The starting design was an antibody Fv that sat on a mostly helical surface of a LysR family transcriptional regulator from Pseudomonadota. All structures and binding outcomes here were computed by a structure prediction model; none was measured.

Target sequence: MSRRQLPPLHALRVFETAARAESLSAAAQELSITHGAVSRQIALLEDWLGQTLFVRQGQRNVATDHARAFAAEISAAFDRIDDAAVRFGKAPQTRIVRVNAQTTLAMHWLIARLPAFHAAYPDVQVVVTTSSSADPAFRGCLLYTS

Starting design: VH: QVQLQESGPGLVAPSQSLSITCTVSGFSYNSLVINWVRQPPGKGLEWLGMIASRGDTFYNSALKSRLSISKDNSKSQVFLKMNSLHTDDTARYYCAREVQQTLPYWGQGTTLTVSS VL: DIVLTQSPASLSASVGETVTITCRASGNIGDLLAWYQQKQGKSPQLLVYYATNLADGVPSRFSGSGSGTQYSLKINSLQPDDFGSYYCQHNFGEEDTFGGGTKLEIK

Folding the sequences together gives this model.
């Protein structure tokens, strides 16, 4: 198998956030790092790619259309890695199904249906998380056990 | 085979300015990311700054007001400039090529002595 | 900015012993930690990148471990050529930072 050619992985993480954020400052706040740290990681990724990903428009750095397309591909790849890690993680004695509910409305819809699900699958534990938390070290979690 | 070589003045008086040149050879010029690191006698390594291939620069915040890094792509050279030298700036100065956010290639270093 | 605290500052050991050097980061550095060896009078040489990967040509008796804020370099069965100084380094923030170094001396 040929040796895999990967960009700097931390730079990819920072880039994905920066590409969807309103500004590099907003991305820095979300990542809990400085604006300079974000700028450095983007510069290193651009160097690796040989391509400009952000351009100056007025007072802001704006992701190009190419950069947004690239970020979408990177997000999909990260999702596949996350899915694989869940499948190969430690298996609990009870089967655990993880559901990401990103809005309060989706959370309420899901909670309303959990009793019927538990009645049909009593050996399955549903763990509900939200990625909308402002603190990335904290996840909302609801466990329903009998 | 990647080679880096630092060259500088060797001995400089306090309050003067320094320019050290890093000459890079033996590789493709598609990506040239150079970091500068110094080591005072008997002490540890201190990161000074870096220049990305596209020219963006980043500096050690404690030294930023006195440092400037630039490059000449046509000569494959990177320059470290430092103003207002103190005797505490006496050190061995290295350039190192960054690959994948690590420093696998280092020059031999050049010694700067700041003495009156 | 993120500070690396390296310990011990110096270490005496005999050939054949196993030693461990630690590097603690003041914040999470995403496994962007490298280890360098510097022999007396020589330039630093990369030993480990991304916390656990050995650089080309580094003997397998060296190993890196850790994640988050805690990292270690382990040297099994010390050889005479292993004595010198060791530095950890991160490339996570706006600035690189080196640890203070560990001088490994023959006992």
């Amino acid at each position: 198998m040929s040796r895999r050619q990967l960009p700097p992985l931390h730079a990819l993480r920072v880039f994905e956030t920066a590409a969807r954020a309103e500004s590099l400052s907003a991305a820095a706040q979300e990542l809990s790092i400085t604006h300079g740290a974000v700028s450095r990681q983007i510069a290193l990724l651009e160097d690796w790619l040989g391509q400009t990903l952000f351009v100056r428009q007025g007072q802001r750095n704006v992701a190009t259309d190419h950069a947004r397309a690239f970020a979408a591909e990177i997000s999909a790849a990260f999702d596949r890695i996350d899915d694989a890690a869940v499948r190969f993680g430690k298996a609990p004695q009870t089967r655990i199904v993880r559901v990401n509910a990103q809005t309060t409305l989706a959370m309420h819809w899901l909670i309303a249906r959990l009793p019927a699900f538990h009645a049909a699958y009593p050996d399955v534990q549903v763990v509900v998380t939200t990625s909308s938390s402002a603190d990335p070290a904290f996840r909302g979690c609801l466990l329903y056990t009998s | 085979q990647v080679q880096l070589q630092e060259s500088g003045p060797g001995l400089v008086a306090p309050s003067q300015s320094l320019s050290i040149t890093c000459t890079v050879s033996g590789f493709s010029y598609n990506s040239l990311v150079i970091n500068w690191v110094r080591q005072p006698p008997g002490k540890g390594l201190e990161w000074l700054g870096m220049i990305a291939s596209r020219g963006d620069t980043f500096y050690n915040s404690a030294l930023k007001s006195r440092l400037s890094i630039s490059k000449d792509n046509s000569k494959s050279q990177v320059f470290l400039k430092m103003n207002s030298l103190h005797t505490d700036d006496t050190a061995r100065y290295y350039c190192a090529r960054e690959v994948q956010q690590t420093l696998p290639y280092w020059g031999q270093g050049t010694t700067l002595t700041v003495s009156s | 900015d993120i500070v690396l605290t390296q310990s011990p500052a110096s270490l005496s050991a005999s050939v054949g012993e196993t030693v461990t050097i630690t590097c603690r980061a003041s914040g999470n550095i995403g496994d962007l930690l490298a280890w360098y060896q510097q022999k007396q009078g020589k330039s630093p040489q990369l030993l480990v990148y991304y916390a656990t990967n050995l650089a080309d040509g580094v003997p397998s008796r060296f190993s890196g471990s850790g994640s988050g804020t805690q990292y270690s370099l382990k040297i099994n069965s010390l050889q005479p050529d292993d004595f010198g100084s060791y530095y950890c380094q991160h490339n996570f923030g706006e600035e690189d930072t080196f640890g203070g170094g560990t001088k490994l001396e023959i006992k």

Numbering is sequential along each chain. HC and LC mark the binder's heavy and light chains, and residues without a chain label belong to the target. CDR-H2 lay along the helix spanning S39 to D47, while CDR-H3 reached P8 and Q41. The light chain covered H10 and made a salt bridge to R40 through LC D96. The starting design served as the initial lead.

For HC R54K with HC F58K, predicted binding was much lower. HC R54 had contacted E46, D47 and T52, and HC F58 had rested against S39, R40 and A43. The mutant could not be placed reliably, but a lysine beside the positive R40 may have been repelled.

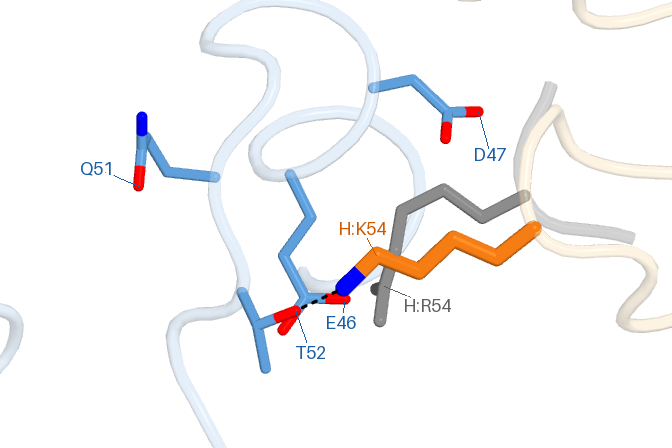
HC R54K is shown near E46, D47 and T52, with the old side chain gray, the new one orange and target residues blue. Here and below, any dashes link polar atoms that lie close in one sampled model; the text follows the consensus of the predictions, so the two can differ.

A mutant combining HC A52V, HC S53N, HC F58W and LC G93P was predicted to bind on par with the current lead and was not kept. HC V52 packed more closely on D47, and HC W58 still covered R40 and A43, while HC R54 lost its hydrogen bond to T52. Another aromatic ring appeared acceptable at HC 58.

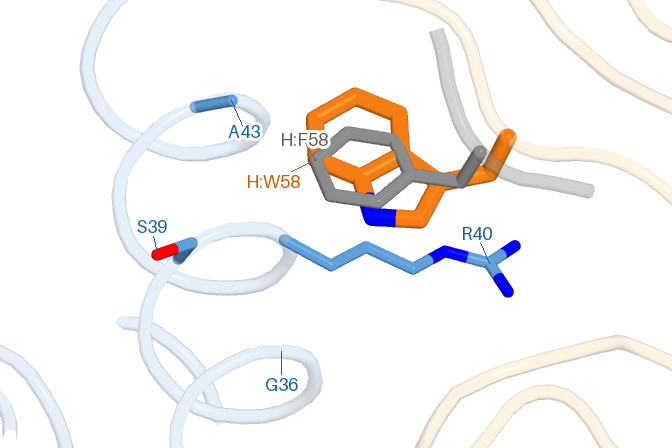
HC F58W is shown with G36, S39, R40 and A43.

Introducing HC D56I, HC F58P, LC L32S and LC N91T weakened predicted binding. No dependable pose emerged. The substitutions removed side chains that had packed on A43, R40 and H10, so the loss could have had several sources.

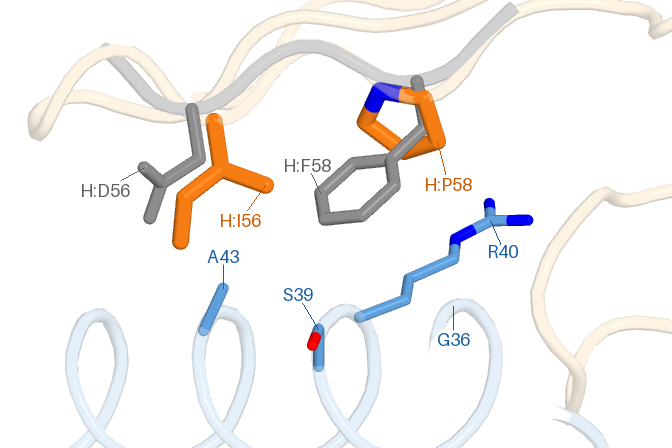
HC F58P and HC D56I are overlaid on the earlier pose near S39, R40 and A43.

For HC V33I, HC Q101F, LC I29V and LC G93D, predicted binding was higher, and this mutant became the current lead. HC Q101 in CDR-H3 had touched P8 and hydrogen-bonded to Q41; phenylalanine instead packed against P8, A11, L44, L45 and W48. HC I33 in CDR-H1 turned glancing contacts with L44 and D47 into packing, while both light-chain positions stayed peripheral. Covering this hydrophobic patch plausibly drove the gain, although no substitution was tested alone.

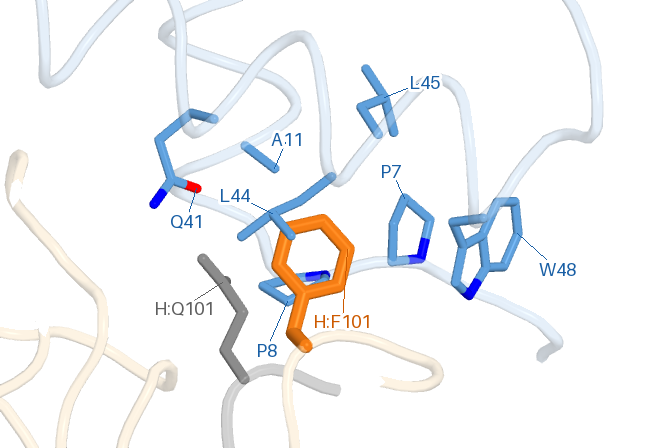
HC Q101F is shown with P8, A11, Q41, L44, L45 and W48.

The mutant carrying HC E98W, HC Q100Y, LC Y50I and LC F92Q had far weaker predicted binding than the current lead. The original residues had engaged R40 and L44, W48, P8, and H10, respectively. Two bulky additions to CDR-H3 may have crowded the interface, but the pose was too uncertain to tell.

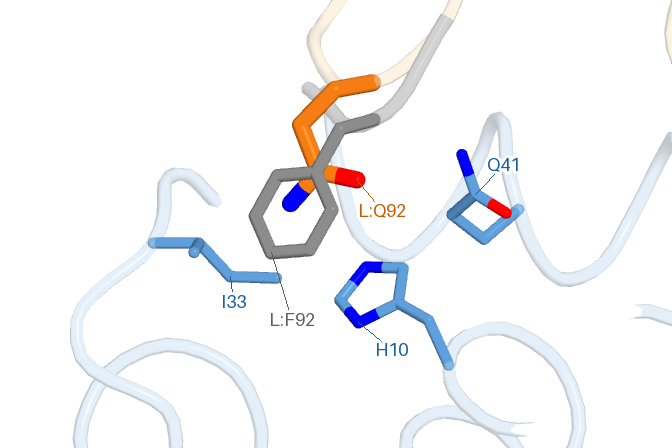
LC F92Q is shown with H10, I33 and Q41.

Introducing HC S31T and LC E94Y sharply weakened predicted binding and left the pose unresolved. HC S31 had only grazed D47, whereas LC E94 in CDR-L3 had hydrogen-bonded to T34 and packed on G36 and A37. A tyrosine ring may have fitted poorly against that end of the helix.

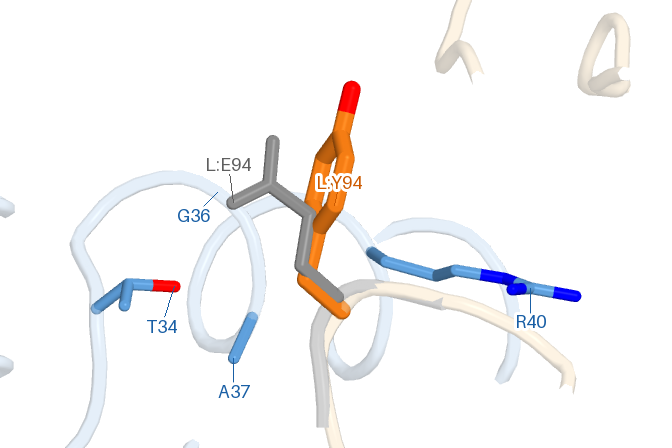
LC E94Y is shown with T34, G36, A37 and R40.

For HC R54K with LC L32E, predicted binding was higher, and both were carried forward. The lysine preserved the arginine's salt bridge to E46 and hydrogen bond to the backbone of target F54. LC E32 in CDR-L1 kept the leucine's packing on P8 and H10 and added a hydrogen bond to Q41, the likelier source of the gain. Tolerance of HC K54 here also pointed to HC F58K as the earlier liability, although the background differed.

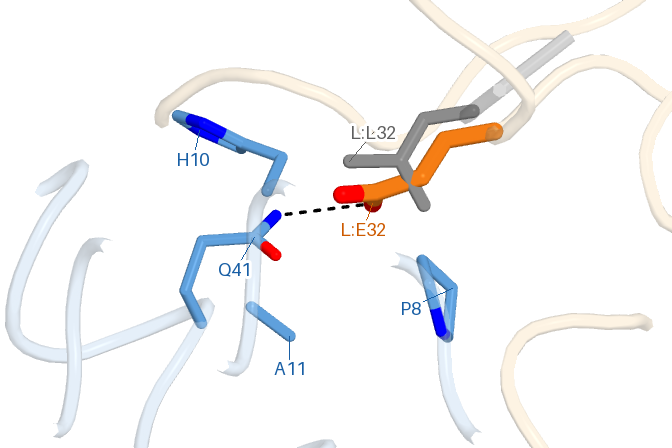
LC L32E is shown with P8, H10, A11 and Q41.

The mutant with HC S31N and HC F58L was predicted to bind far more weakly than the current lead. HC N31 made no lasting contact, and HC L58 packed on G36 and R40 but left S39. Elsewhere, the salt bridge from HC E98 to R40 and the backbone hydrogen bonds from LC F92 to H10 and Q41 disappeared. Hydrophobicity alone seemed insufficient at HC 58.

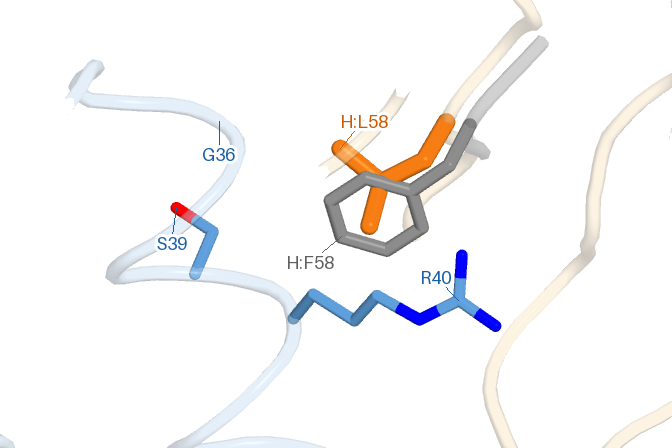
HC F58L is shown with G36, S39 and R40.

Introducing LC E32L and LC F92V weakened predicted binding. The restored leucine packed on P8 and H10 but could not hydrogen-bond to Q41. LC V92 still touched H10, yet lost the backbone hydrogen bond to it. Either missing bond could have contributed.

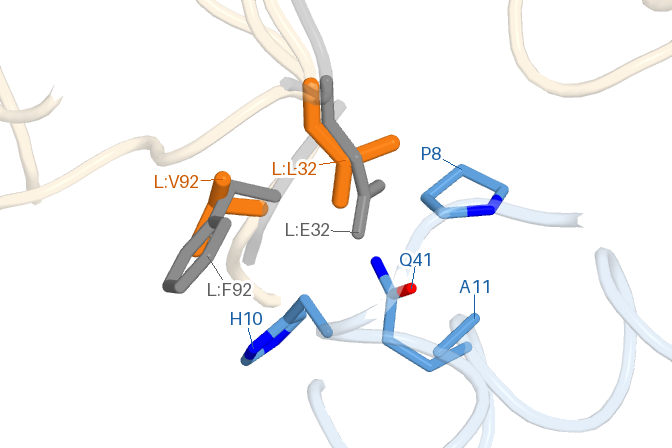
LC E32L and LC F92V are shown with P8, H10 and Q41.

For HC F58Y with LC N91T, predicted binding was steady, and the current lead stayed. Tyrosine retained the ring's packing and added hydrogen bonds to S39 and the R40 backbone. LC T91 kept its backbone bond to Q41 but lost contact with L44. The extra hydrogen bonds brought no evident net benefit.

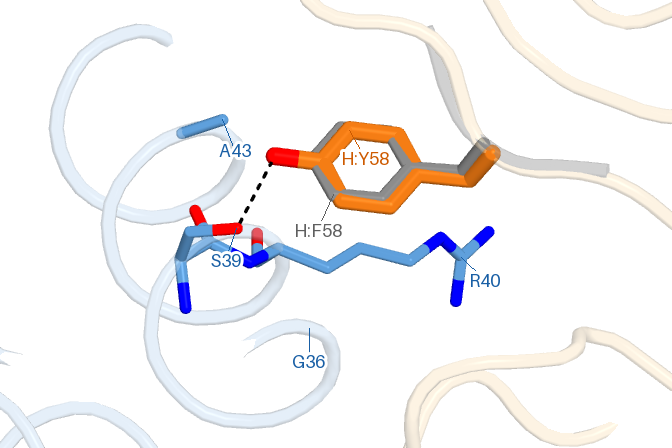
HC F58Y is shown with G36, S39, R40 and A43.

The mutant pairing HC F58E with LC D96Y had far weaker predicted binding than the current lead. It gave no trustworthy pose. Both positions had bordered R40, and the substitutions removed a ring from one and put a bulky residue in place of a salt bridge at the other. An acid at HC 58 did not appear to compensate.

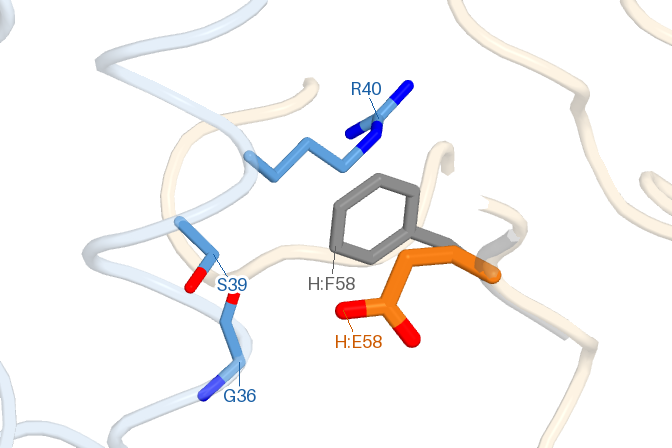
HC F58E is overlaid on the earlier pose near G36, S39 and R40.

Introducing HC F101N and LC D96E greatly weakened predicted binding. The pose shifted, and HC N101 hydrogen-bonded to Q41 in place of all the ring's hydrophobic packing. LC E96 kept the salt bridge to R40, so uncovering the hydrophobic patch was the more probable cause.

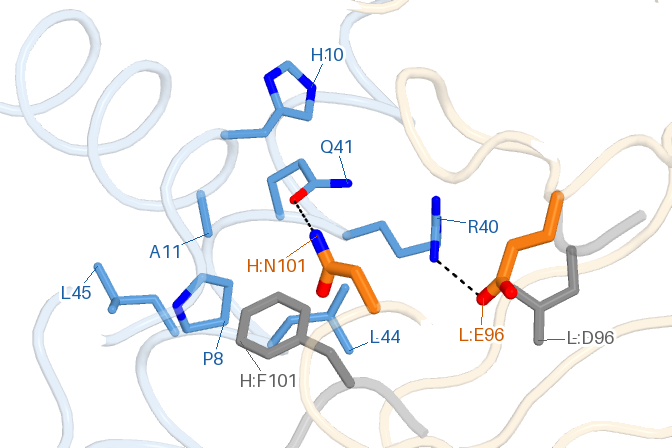
HC F101N and LC D96E are shown with P8, R40, Q41, L44 and L45.

For HC Q100V with HC F101L, predicted binding was much lower. HC Q100 had lain against W48, beside the patch covered by HC F101. The smaller side chains may have left this surface poorly filled, though no reliable pose was available to confirm it.

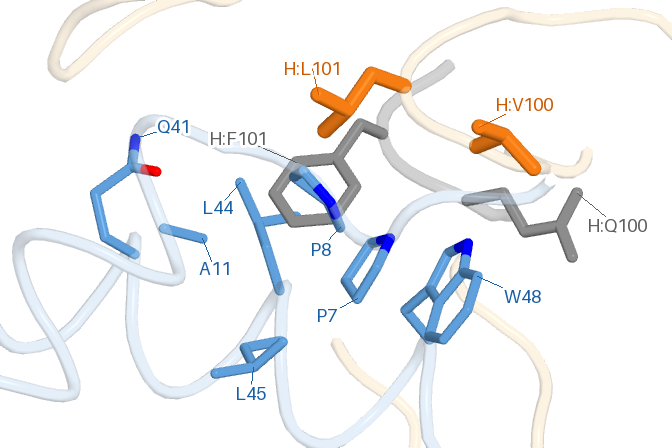
HC F101L and HC Q100V are shown with P8, A11, L44, L45 and W48.

The mutant with HC E98T and LC D96S was predicted to bind more strongly than the current lead and replaced it. Both salt bridges to R40 were lost, and the new residues hardly touched the target. LC N91 instead gained backbone and side-chain hydrogen bonds to R40. Small neutral residues may have spared the cost of burying two acids while letting R40 settle against CDR-L3.

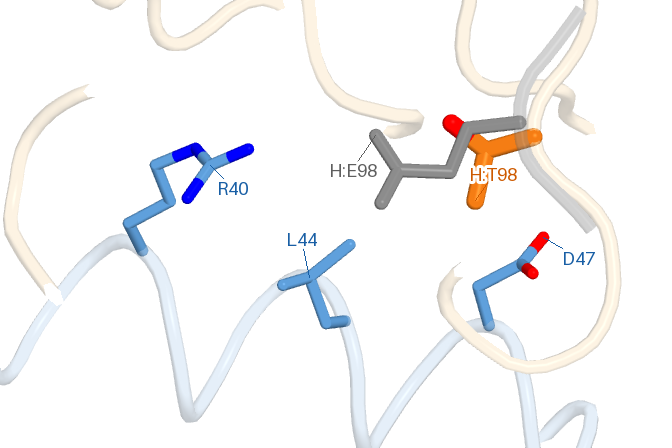
HC E98T is shown with R40, L44 and D47.

Introducing HC F58P and LC E32N sharply weakened predicted binding. Proline touched R40 but not S39, and the shorter LC N32 kept P8 but lost the hydrogen bond to Q41. Backbone bonds from LC N91 to R40 and LC F92 to H10 also vanished, suggesting that CDR-L3 was less well seated.

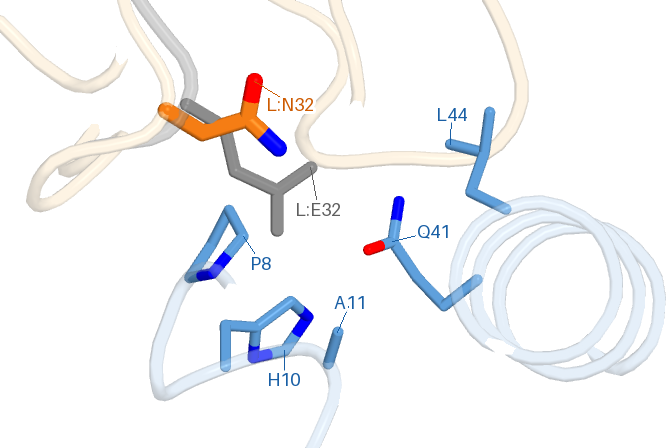
LC E32N is shown with P8, H10 and Q41.

For HC F58Q with HC F101L, predicted binding was much lower. HC Q58 contacted only R40, and HC L101 reached P8 and L44 but not A11, L45 or W48. LC E32 also lost P8 and Q41. Neither replacement seemed able to cover the surface that its ring had.

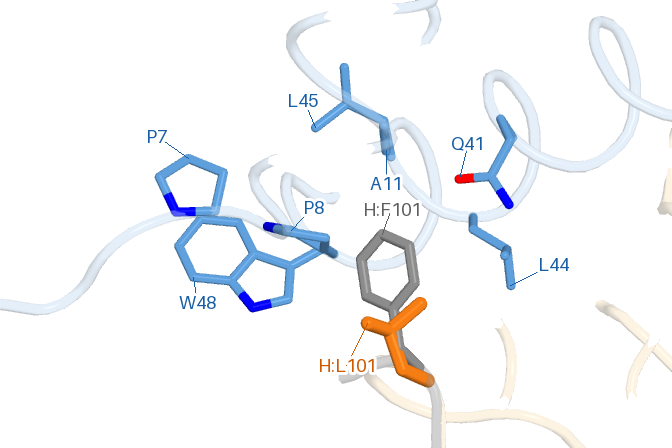
HC F101L is shown with P8, A11, L44, L45 and W48.

The best design overall carried V33I, R54K, E98T and Q101F in the HC, and I29V, L32E, G93D and D96S in the LC. Its predicted binding was far stronger than that of the starting design, and its interface was modelled with confidence.

Final design: VH: QVQLQESGPGLVAPSQSLSITCTVSGFSYNSLIINWVRQPPGKGLEWLGMIASKGDTFYNSALKSRLSISKDNSKSQVFLKMNSLHTDDTARYYCARTVQFTLPYWGQGTTLTVSS VL: DIVLTQSPASLSASVGETVTITCRASGNVGDELAWYQQKQGKSPQLLVYYATNLADGVPSRFSGSGSGTQYSLKINSLQPDDFGSYYCQHNFDEESTFGGGTKLEIK

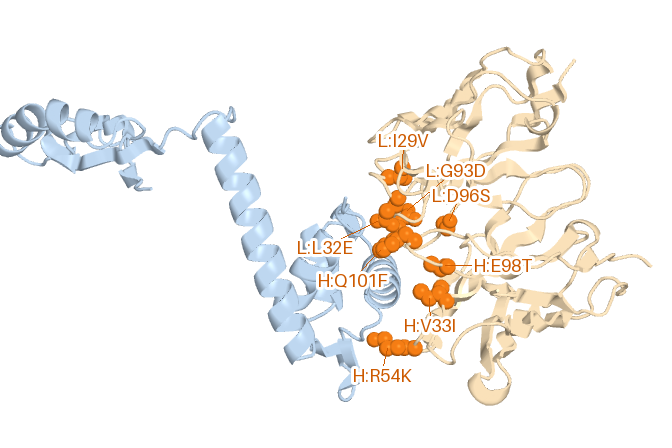
The final complex is shown with the target pale blue, the binder pale orange and side chains that differ from the start as orange spheres.

The predictions favored two aromatic anchors: phenylalanine at HC 101 on the patch formed by P8, A11, L44, L45 and W48, and phenylalanine, tyrosine or tryptophan at HC 58 against R40. Around them, the preferred design had isoleucine at HC 33 on L44, a positive residue at HC 54 beside E46, and glutamate at LC 32 reaching Q41. CDR-L3 residues LC 91 to 94 supplied hydrogen bonds to H10, T34, R40 and Q41. Near R40, small neutral residues at HC 98 and LC 96 were together preferred to two acids.

Because substitutions always came in groups, these assignments remained inferences. The changes to avoid, by prediction, were replacing either anchor with a nonaromatic residue, giving up the hydrogen bond from LC 32 to Q41, and placing bulky rings at HC 98, LC 94 or LC 96.